The binder covers a largely helical surface on a four-helix bundle protein from the FCB group, where hydrophobic side chains lie among polar and charged ones. All the structures and outcomes here are computational predictions, not experimental measurements.

Target sequence: MFAYRKLLVYQKALQWLLDVYRLCRTFPDYERFALTSQIRRAAVSVTSNIAEGMSRSSDREVVHFLEISYGSLMEVQSQLEVAQLLNYISKDSLDDVDPKTEEIAKMLSGLKKSKMR

Starting nanobody (VHH): QVQLVETGGGLVQAGGSLRLSCAASGRTSDIYFIAWFRQAPGTEREFVALILSSGTPYYADSVKGRFVISRDNDKNMAYLQMNSLKSEDTAIYYCGAKERFSFRRSSNNNLIDYWGQGTQVTVSS

Backbone model:
């Protein structure tokens, strides 16, 4: 019963992670060890840094990991926009993910602010 | 706000080269990538190349191997070196920039946040 599992932003990030992995399936094979792997690594970093931060005892450490998670979220968003420009994913696919990314970003920002008092 | 200004367009013979420059000013720290698009008369604006703030470039298939995009983050400049130019490359070239995701509404489908005024490239045979 890890406390971070009950955290709404973590649950939303896990669902978002599954969506990101699904989108990457449509990328051409020559991206397998380039854009595809980069996106998947950054996406996993979002969830793992939420879990890592929430296991820390000091608010300063929590904020640090939440900032890493937020940066990884922005990286994935930028990379998906590049994928859309390259026609690896449709505009509709990107539009479906955008609000989920925004929601997680707002939740991370709110959580970070709550730890900074 | 970010302002973008393109320079370097002009007339060039087929097989020749041109270098386009895009100067960014204003709140440039929020830029995720700078991109070049082009538009020939009677066509839609088409993607040419982009470069991330990290320096990683991406190209449309039609220009791979001929065009090289680069950037100078200290000067807030992006460059498009266009080599082996063909008449099909004749177009107005636009610099565009994508801002960091800023919690914009899901209904906003515009991938490019800022556009320059464009610079004409004409390739003669």
């Amino acid at each position: 019963m890890f406390a971070y599992r009950k955290l709404l932003v973590y649950q939303k990030a896990l669902q978002w992670l599954l969506d990101v992995y699904r989108l990457c399936r449509t990328f051409p094979d020559y991206e397998r060890f380039a854009l595809t792997s980069q996106i998947r690594r950054a996406a996993v970093s979002v969830t793992s840094n939420i879990a890592e931060g929430m296991s820390r005892s000091s608010d300063r450490e929590v904020v640090h990991f939440l900032e890493i998670s937020y940066g990884s979220l922005m990286e994935v968003q930028s990379q998906l926009e590049v994928a859309q420009l390259l026609n690896y994913i449709s505009k509709d696919s990107l539009d479906d993910v955008d609000p989920k990314t925004e929601e997680i970003a707002k939740m991370l920002s709110g959580l970070k602010k709550s730890k900074m008092r | 706000q970010v302002q973008l200004v393109e320079t370097g367009g002009g007339l060039v013979q087929a097989g020749g080269s041109l270098r386009l420059s895009c100067a960014a000013s204003g709140r440039t720290s929020d830029i995720y990538f700078i991109a070049w698009f082009r538009q020939a008369p009677g066509t839609e604006r088409e993607f040419v190349a982009l470069i991330l703030s990290s320096g990683t470039p991406y190209y449309a298939d039609s220009v791979k191997g001929r065009f090289v995009i680069s950037r100078d983050n200290d000067k807030n400049m992006a460059y498009l070196q266009m080599n082996s130019l063909k008449s099909e490359d004749t177009a107005i070239y636009y610099c565009g920039a994508k801002e960091r995701f800023s919690f914009r509404r899901s209904s906003n489908n515009n991938l490019i946040d800022y556009w320059g005024q464009g610079t004409q490239v004409t390739v003669s045979s």

Residues are numbered sequentially along each chain, with no antibody numbering scheme. Mutations are always in the binder, and each variant is built on and compared with the working design, meaning the best so far. At first that is the starting nanobody, which has no reliable docked position.

## Variant 1: L50I and F101V

L50I in CDR2 and F101V in CDR3 together rank lower than the start. Both introduce β-branched hydrophobic side chains, and the second removes an aromatic ring. Neither design docks convincingly, so contacts cannot explain the difference. The start remains the working design.

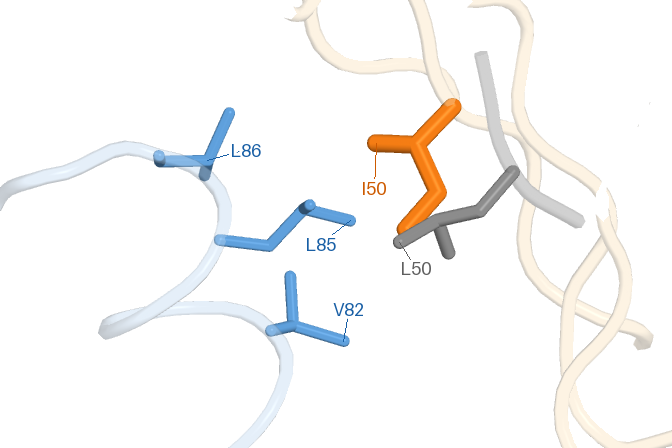
L50I near target V82, L85 and L86, with the old side chain gray, the new one orange and target residues blue. Here and below, any dashes link polar atoms that lie close in one sampled model; some don't hold up in repeat predictions, and the text doesn't count them.

## Variant 2: K98R and L111I

The CDR3 pair K98R and L111I is predicted to strengthen binding greatly. A well-defined complex now emerges: binder R98 lies against target E81 and forms a salt bridge with it, while binder I111 nestles against target E81, Q84, L85 and L94.

Arginine's broad guanidinium group suits a carboxylate, and isoleucine suits the neighboring leucines. Either change could be responsible, and both are carried forward.

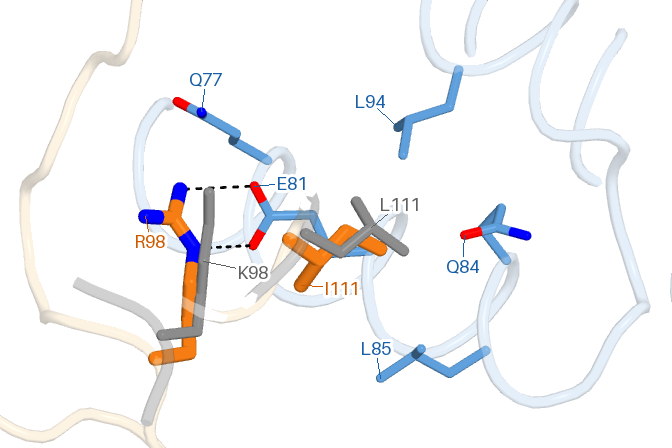
L111I and K98R with target Q77, E81, Q84, L85 and L94.

## Variant 3: Y32D and F101Y

With Y32D in CDR1 and F101Y in CDR3, the design ranks higher. Binder Y32 rested against target S78, whereas D32 hydrogen-bonds to it, a natural pairing of carboxylate and hydroxyl. Binder Y101 keeps the phenylalanine's contact with target M74, and binder L50 picks up target L85.

The new hydrogen bond may contribute, though it is not isolated. Both mutations stay.

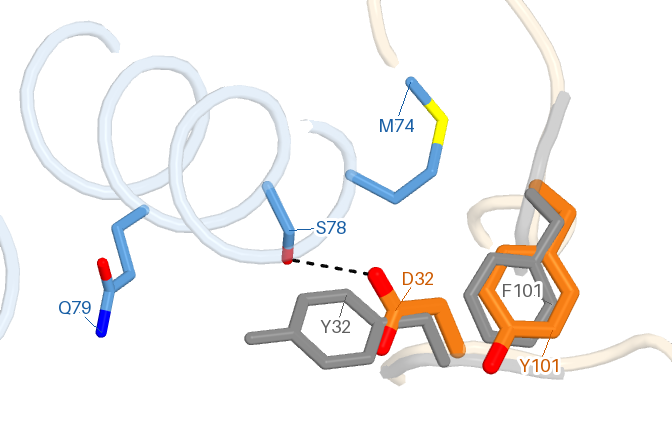
F101Y and Y32D with target M74, S78 and Q79.

## Variant 4: L52F and S107G

Adding L52F in CDR2 and S107G in CDR3 is predicted to strengthen binding. Binder L52 only grazed target V82, but the larger phenylalanine sits firmly against it. Binder position 107 makes no lasting contact as either residue.

Elsewhere, binder Y58 gains contact with target L35 and a hydrogen bond to target Q38, and binder D61 hydrogen-bonds to target Y30, although binder L50 leaves target L85. A better-seated CDR2 may explain the gain. This becomes the working design.

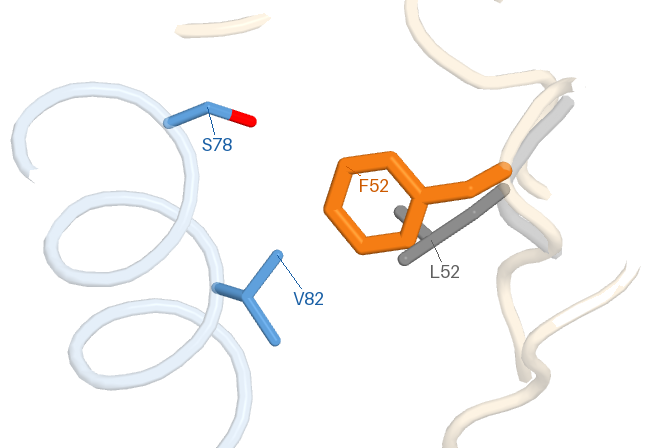
L52F with target S78 and V82.

## Variant 5: F33Y, L50V, S53T and N108A

The combination of F33Y (CDR1), L50V and S53T (CDR2), and N108A (CDR3) ranks higher. Binder F33 contacted target L85; Y33 instead lies over target S78 and V82 and hydrogen-bonds to E81. Binder V50 keeps target V82, position 53 still has no stable partner, and position 108 trades a glancing contact with target D95 for one with K91.

Binder F52 extends to target S78 and Q79, and binder R98 regains close packing with target E81, while binder F103 loses target T101. Tyrosine plausibly helps by serving both nonpolar and acidic neighbors, but the credit cannot be divided. All four are kept.

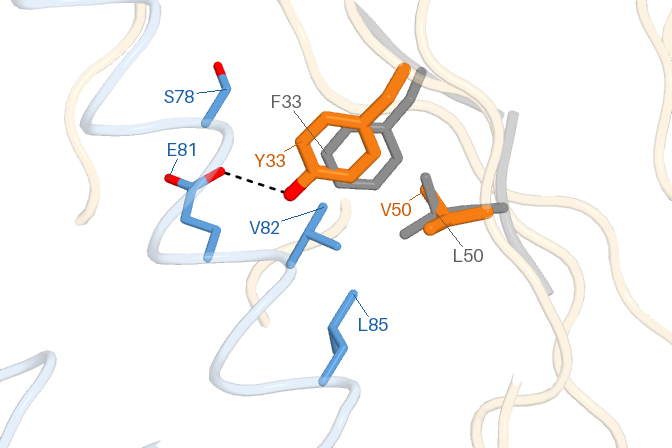
F33Y and L50V with target S78, E81, V82 and L85.

## Variant 6: D32Q, V50T, Y101E and I111L

Together, D32Q, V50T, Y101E and I111L are predicted to weaken binding sharply. Binder Q32 still hydrogen-bonds to target S78, and T50 still meets target V82, though it brings a hydroxyl to a nonpolar partner. Binder E101 replaces the ring's packing against target Y70 and M74 with a hydrogen bond to Y70. Binder L111 reaches target Q84 but lets go of L94.

Binder Y33, Y58 and R98 also lose some packing, and scattered new contacts apparently fail to compensate. The working design is unchanged.

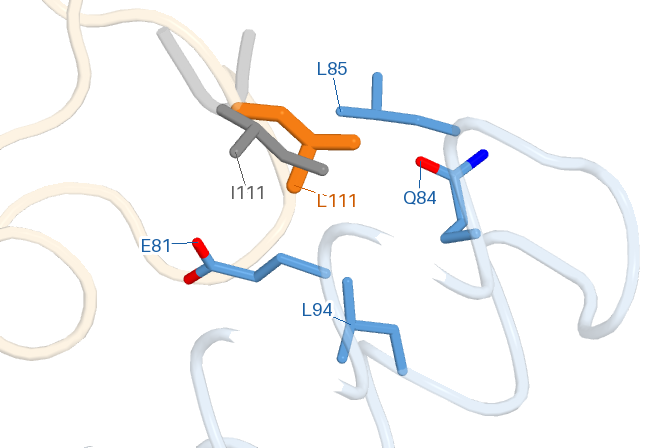
I111L with target E81, Q84, L85 and L94.

## Variant 7: F52W, F103N, R104M and I111Y

A variant carrying F52W, F103N, R104M and I111Y ranks far lower. In the working design, binder F103 lies against target M74, E102 and A105, while binder R104 contacts target L94 and forms salt bridges with D95 and D98.

The new side chains remove that ring and that charge and add bulk at binder positions 52 and 111. The complex can no longer be modelled reliably, so no individual cause can be identified. The set is dropped.

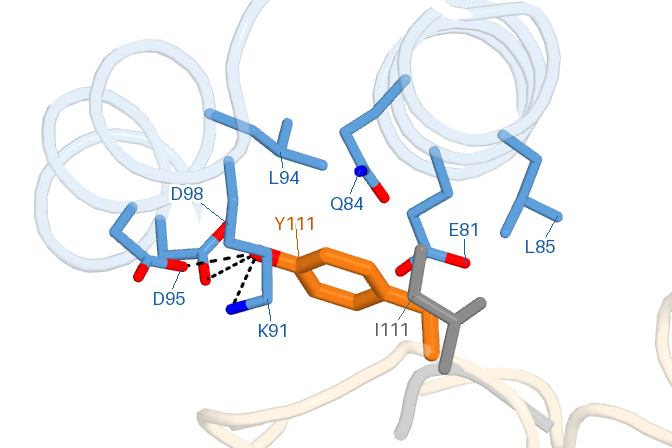
I111Y with target E81, Q84, L85, K91, L94, D95 and D98.

## Variant 8: Y58V and I111N

Predicted binding weakens greatly with Y58V in CDR2 and I111N. Binder Y58 spans target E31, L35, V82 and L86, and hydrogen-bonds to Q38 and the backbone of L35. Valine retains only V82. Binder N111 merely brushes target E81 and Q84, giving up isoleucine's contacts with L85 and L94.

Both changes strip away hydrophobic packing, which probably explains the fall. Neither is kept.

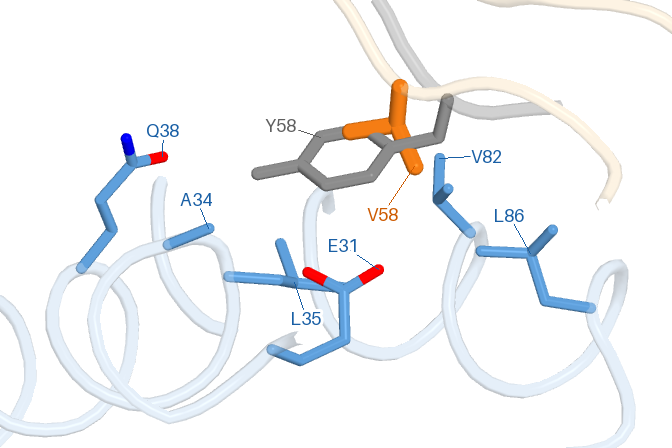
Y58V with target E31, A34, L35, Q38, V82 and L86.

## Variant 9: Y58F and R104D

Pairing Y58F with R104D also ranks far lower. Binder F58 keeps target L35, V82 and L86, but loses E31 and, lacking a hydroxyl, the hydrogen bonds. Binder D104 disengages, as expected for a negative charge placed near target D95 and D98. Binder R98 also loses packing with target E81, and the backbone of binder S102 loses its hydrogen bond to target Q77.

The missing hydroxyl and the reversed charge could each be costly, and both are discarded.

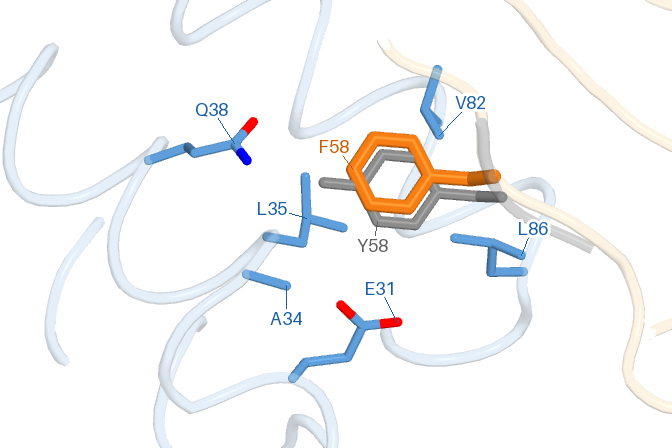
Y58F with target E31, A34, L35, Q38, V82 and L86.

## Variant 10: F103R and R104S

F103R with R104S is predicted to weaken binding. Neither new side chain holds on to the target, so the ring's packing and the salt bridges to target D95 and D98 disappear. The same binder R98 and S102 contacts are lost as in variant 9.

Moving the arginine one position along does not reproduce its interactions, suggesting that placement matters as well as charge. The working design stands.

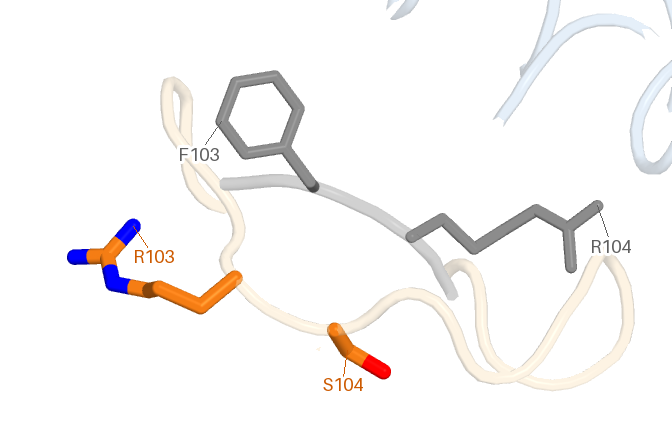
F103R and R104S, with the old binder laid onto the new pose and no target residue near enough to draw.

## Variant 11: D32N and Y58A

Introducing D32N and Y58A puts the design far lower in the ranking. Binder N32 preserves the hydrogen bond to target S78, but A58 only skims target E31 and L86. Binder F52 shifts from target S78 toward L35, and binder Y33 loses its hydrogen bond to target E81.

Despite new CDR3 contacts with target K91 and D98, the pair is rejected. Removing the large tyrosine seems the likelier cause.

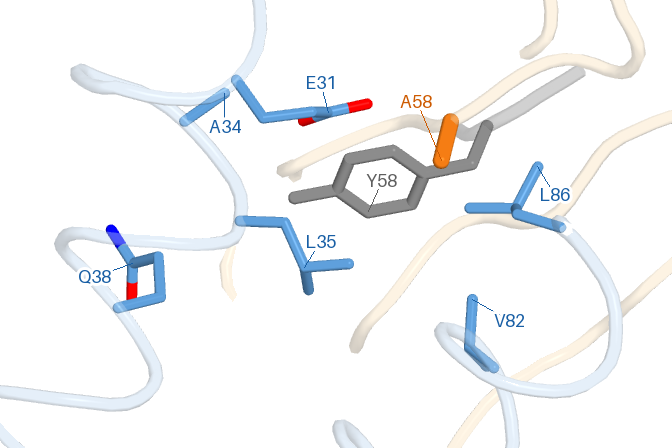
Y58A with target E31, A34, L35, Q38, V82 and L86.

## Variant 12: G107S and I111V

The small changes G107S and I111V rank lower. Binder G107 has a backbone hydrogen bond to target D95 in the working design, which serine loses. Binder V111, a carbon shorter than isoleucine, keeps target E81 but no longer reaches L85 or L94.

Binder R104 loses target L94, D95 and D98, while binder R105 takes over a salt bridge to D95. The loop appears to rearrange, perhaps because it needs glycine's flexibility or isoleucine's reach. Neither mutation is adopted.

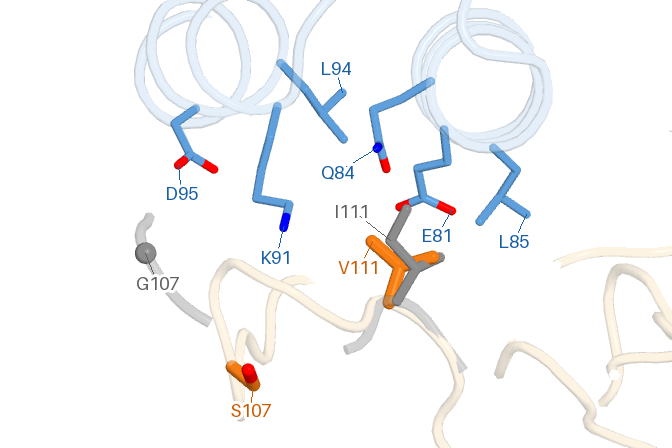
I111V and G107S with target E81, Q84, L85, K91, L94 and D95.

## Variant 13: Y33N and S106A

For Y33N with S106A in CDR3, the prediction is much weaker binding. Binder N33 hydrogen-bonds to target S78, but gives up the tyrosine's packing against S78 and V82 and its hydrogen bond to E81. Binder S106 had only faint contact with target D95 and P99, which alanine loses.

Position 33 therefore looks like the larger loss. The working design keeps both of its residues.

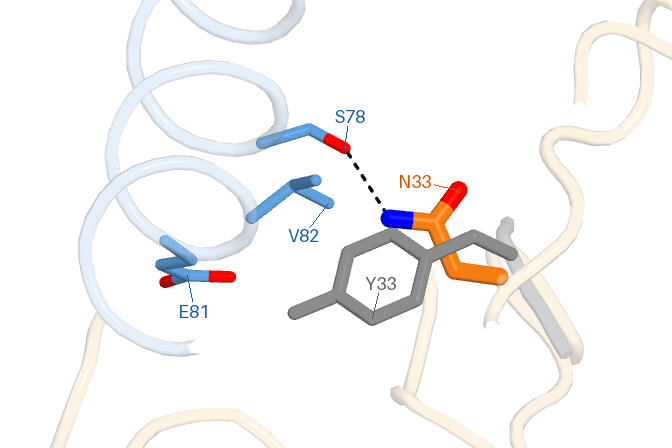
Y33N with target S78, E81 and V82.

## Variant 14: F103S and R104I

Combining F103S and R104I ranks far lower. Binder S103 leaves target M74, E102 and A105. Binder I104 settles against target D98, T101 and E102, but cannot form salt bridges, and the binder R98 and S102 contacts slip again.

Nonpolar contact with this acidic stretch seems a poor substitute for a ring and a complementary charge. Both mutations are dropped.

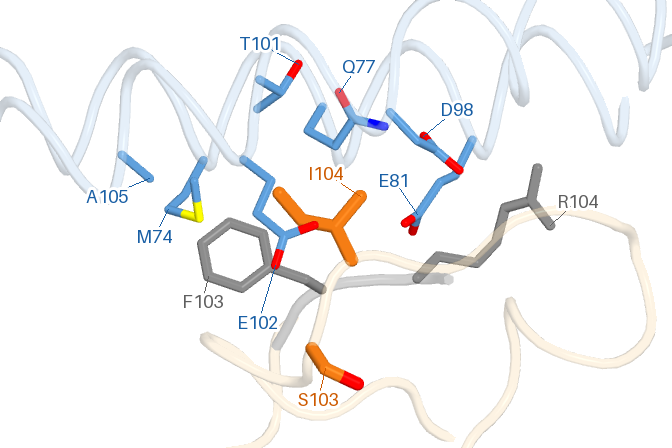
R104I and F103S with target M74, Q77, E81, D98, T101, E102 and A105.

## Variant 15: Y33R and F52I

Y33R and F52I are together predicted to weaken binding substantially. Binder R33 forms a salt bridge with target E81 but abandons S78 and V82. Binder I52 loses target S78 and Q79 and hardly reaches V82. Binder V50 also leaves V82, and binder Y58 loses its hydrogen bond to target Q38.

Target E81 already has a partner in binder R98, so another arginine may add little against the loss of aromatic packing. The pair is not kept.

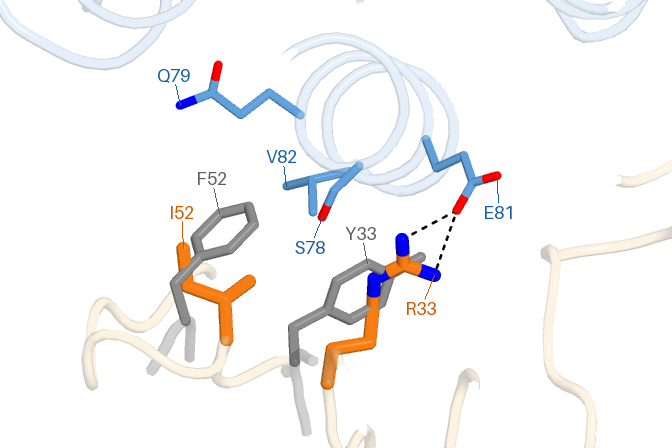
Y33R and F52I with target S78, Q79, E81 and V82.

## What the predictions favor

The best design overall is variant 5, which includes the mutations of variants 2 to 4. It ranks far higher than the start and has a confidently modelled interface.

Final sequence: QVQLVETGGGLVQAGGSLRLSCAASGRTSDIDYIAWFRQAPGTEREFVAVIFTSGTPYYADSVKGRFVISRDNDKNMAYLQMNSLKSEDTAIYYCGARERYSFRRSGANNIIDYWGQGTQVTVSS

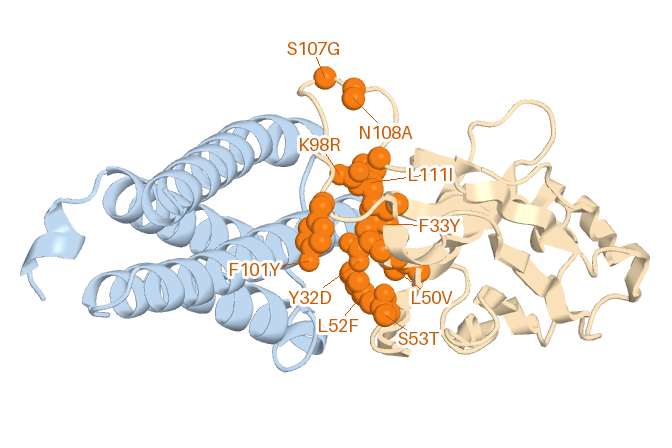
The whole final complex, with the target pale blue, the binder pale orange and side chains that differ from the start as orange spheres.

Since mutations always came in groups, preferences at single positions are inferences. The predictions favor thorough coverage of target V82, L85 and L86, supplied by binder Y33, V50, F52 and Y58, framework F37 and F47, and I111, which also reaches target L94. Tyrosine suits binder positions 33 and 58, where it adds hydrogen bonds to target E81, Q38 and the L35 backbone. Rings at binder positions 101 and 103 cover target M74.

Around this core, the models prefer arginine at binder position 98 for target E81, and at 104 for target D95 and D98. Binder D32 provides a polar partner for target S78, and the backbone of binder G107 one for target D95.

The predictions argue against shrinking the interface aromatics, shortening binder I111 or making it polar, and removing or reversing the charge of binder R104. Above all, they disfavor trading broad packing for a lone hydrogen bond or salt bridge.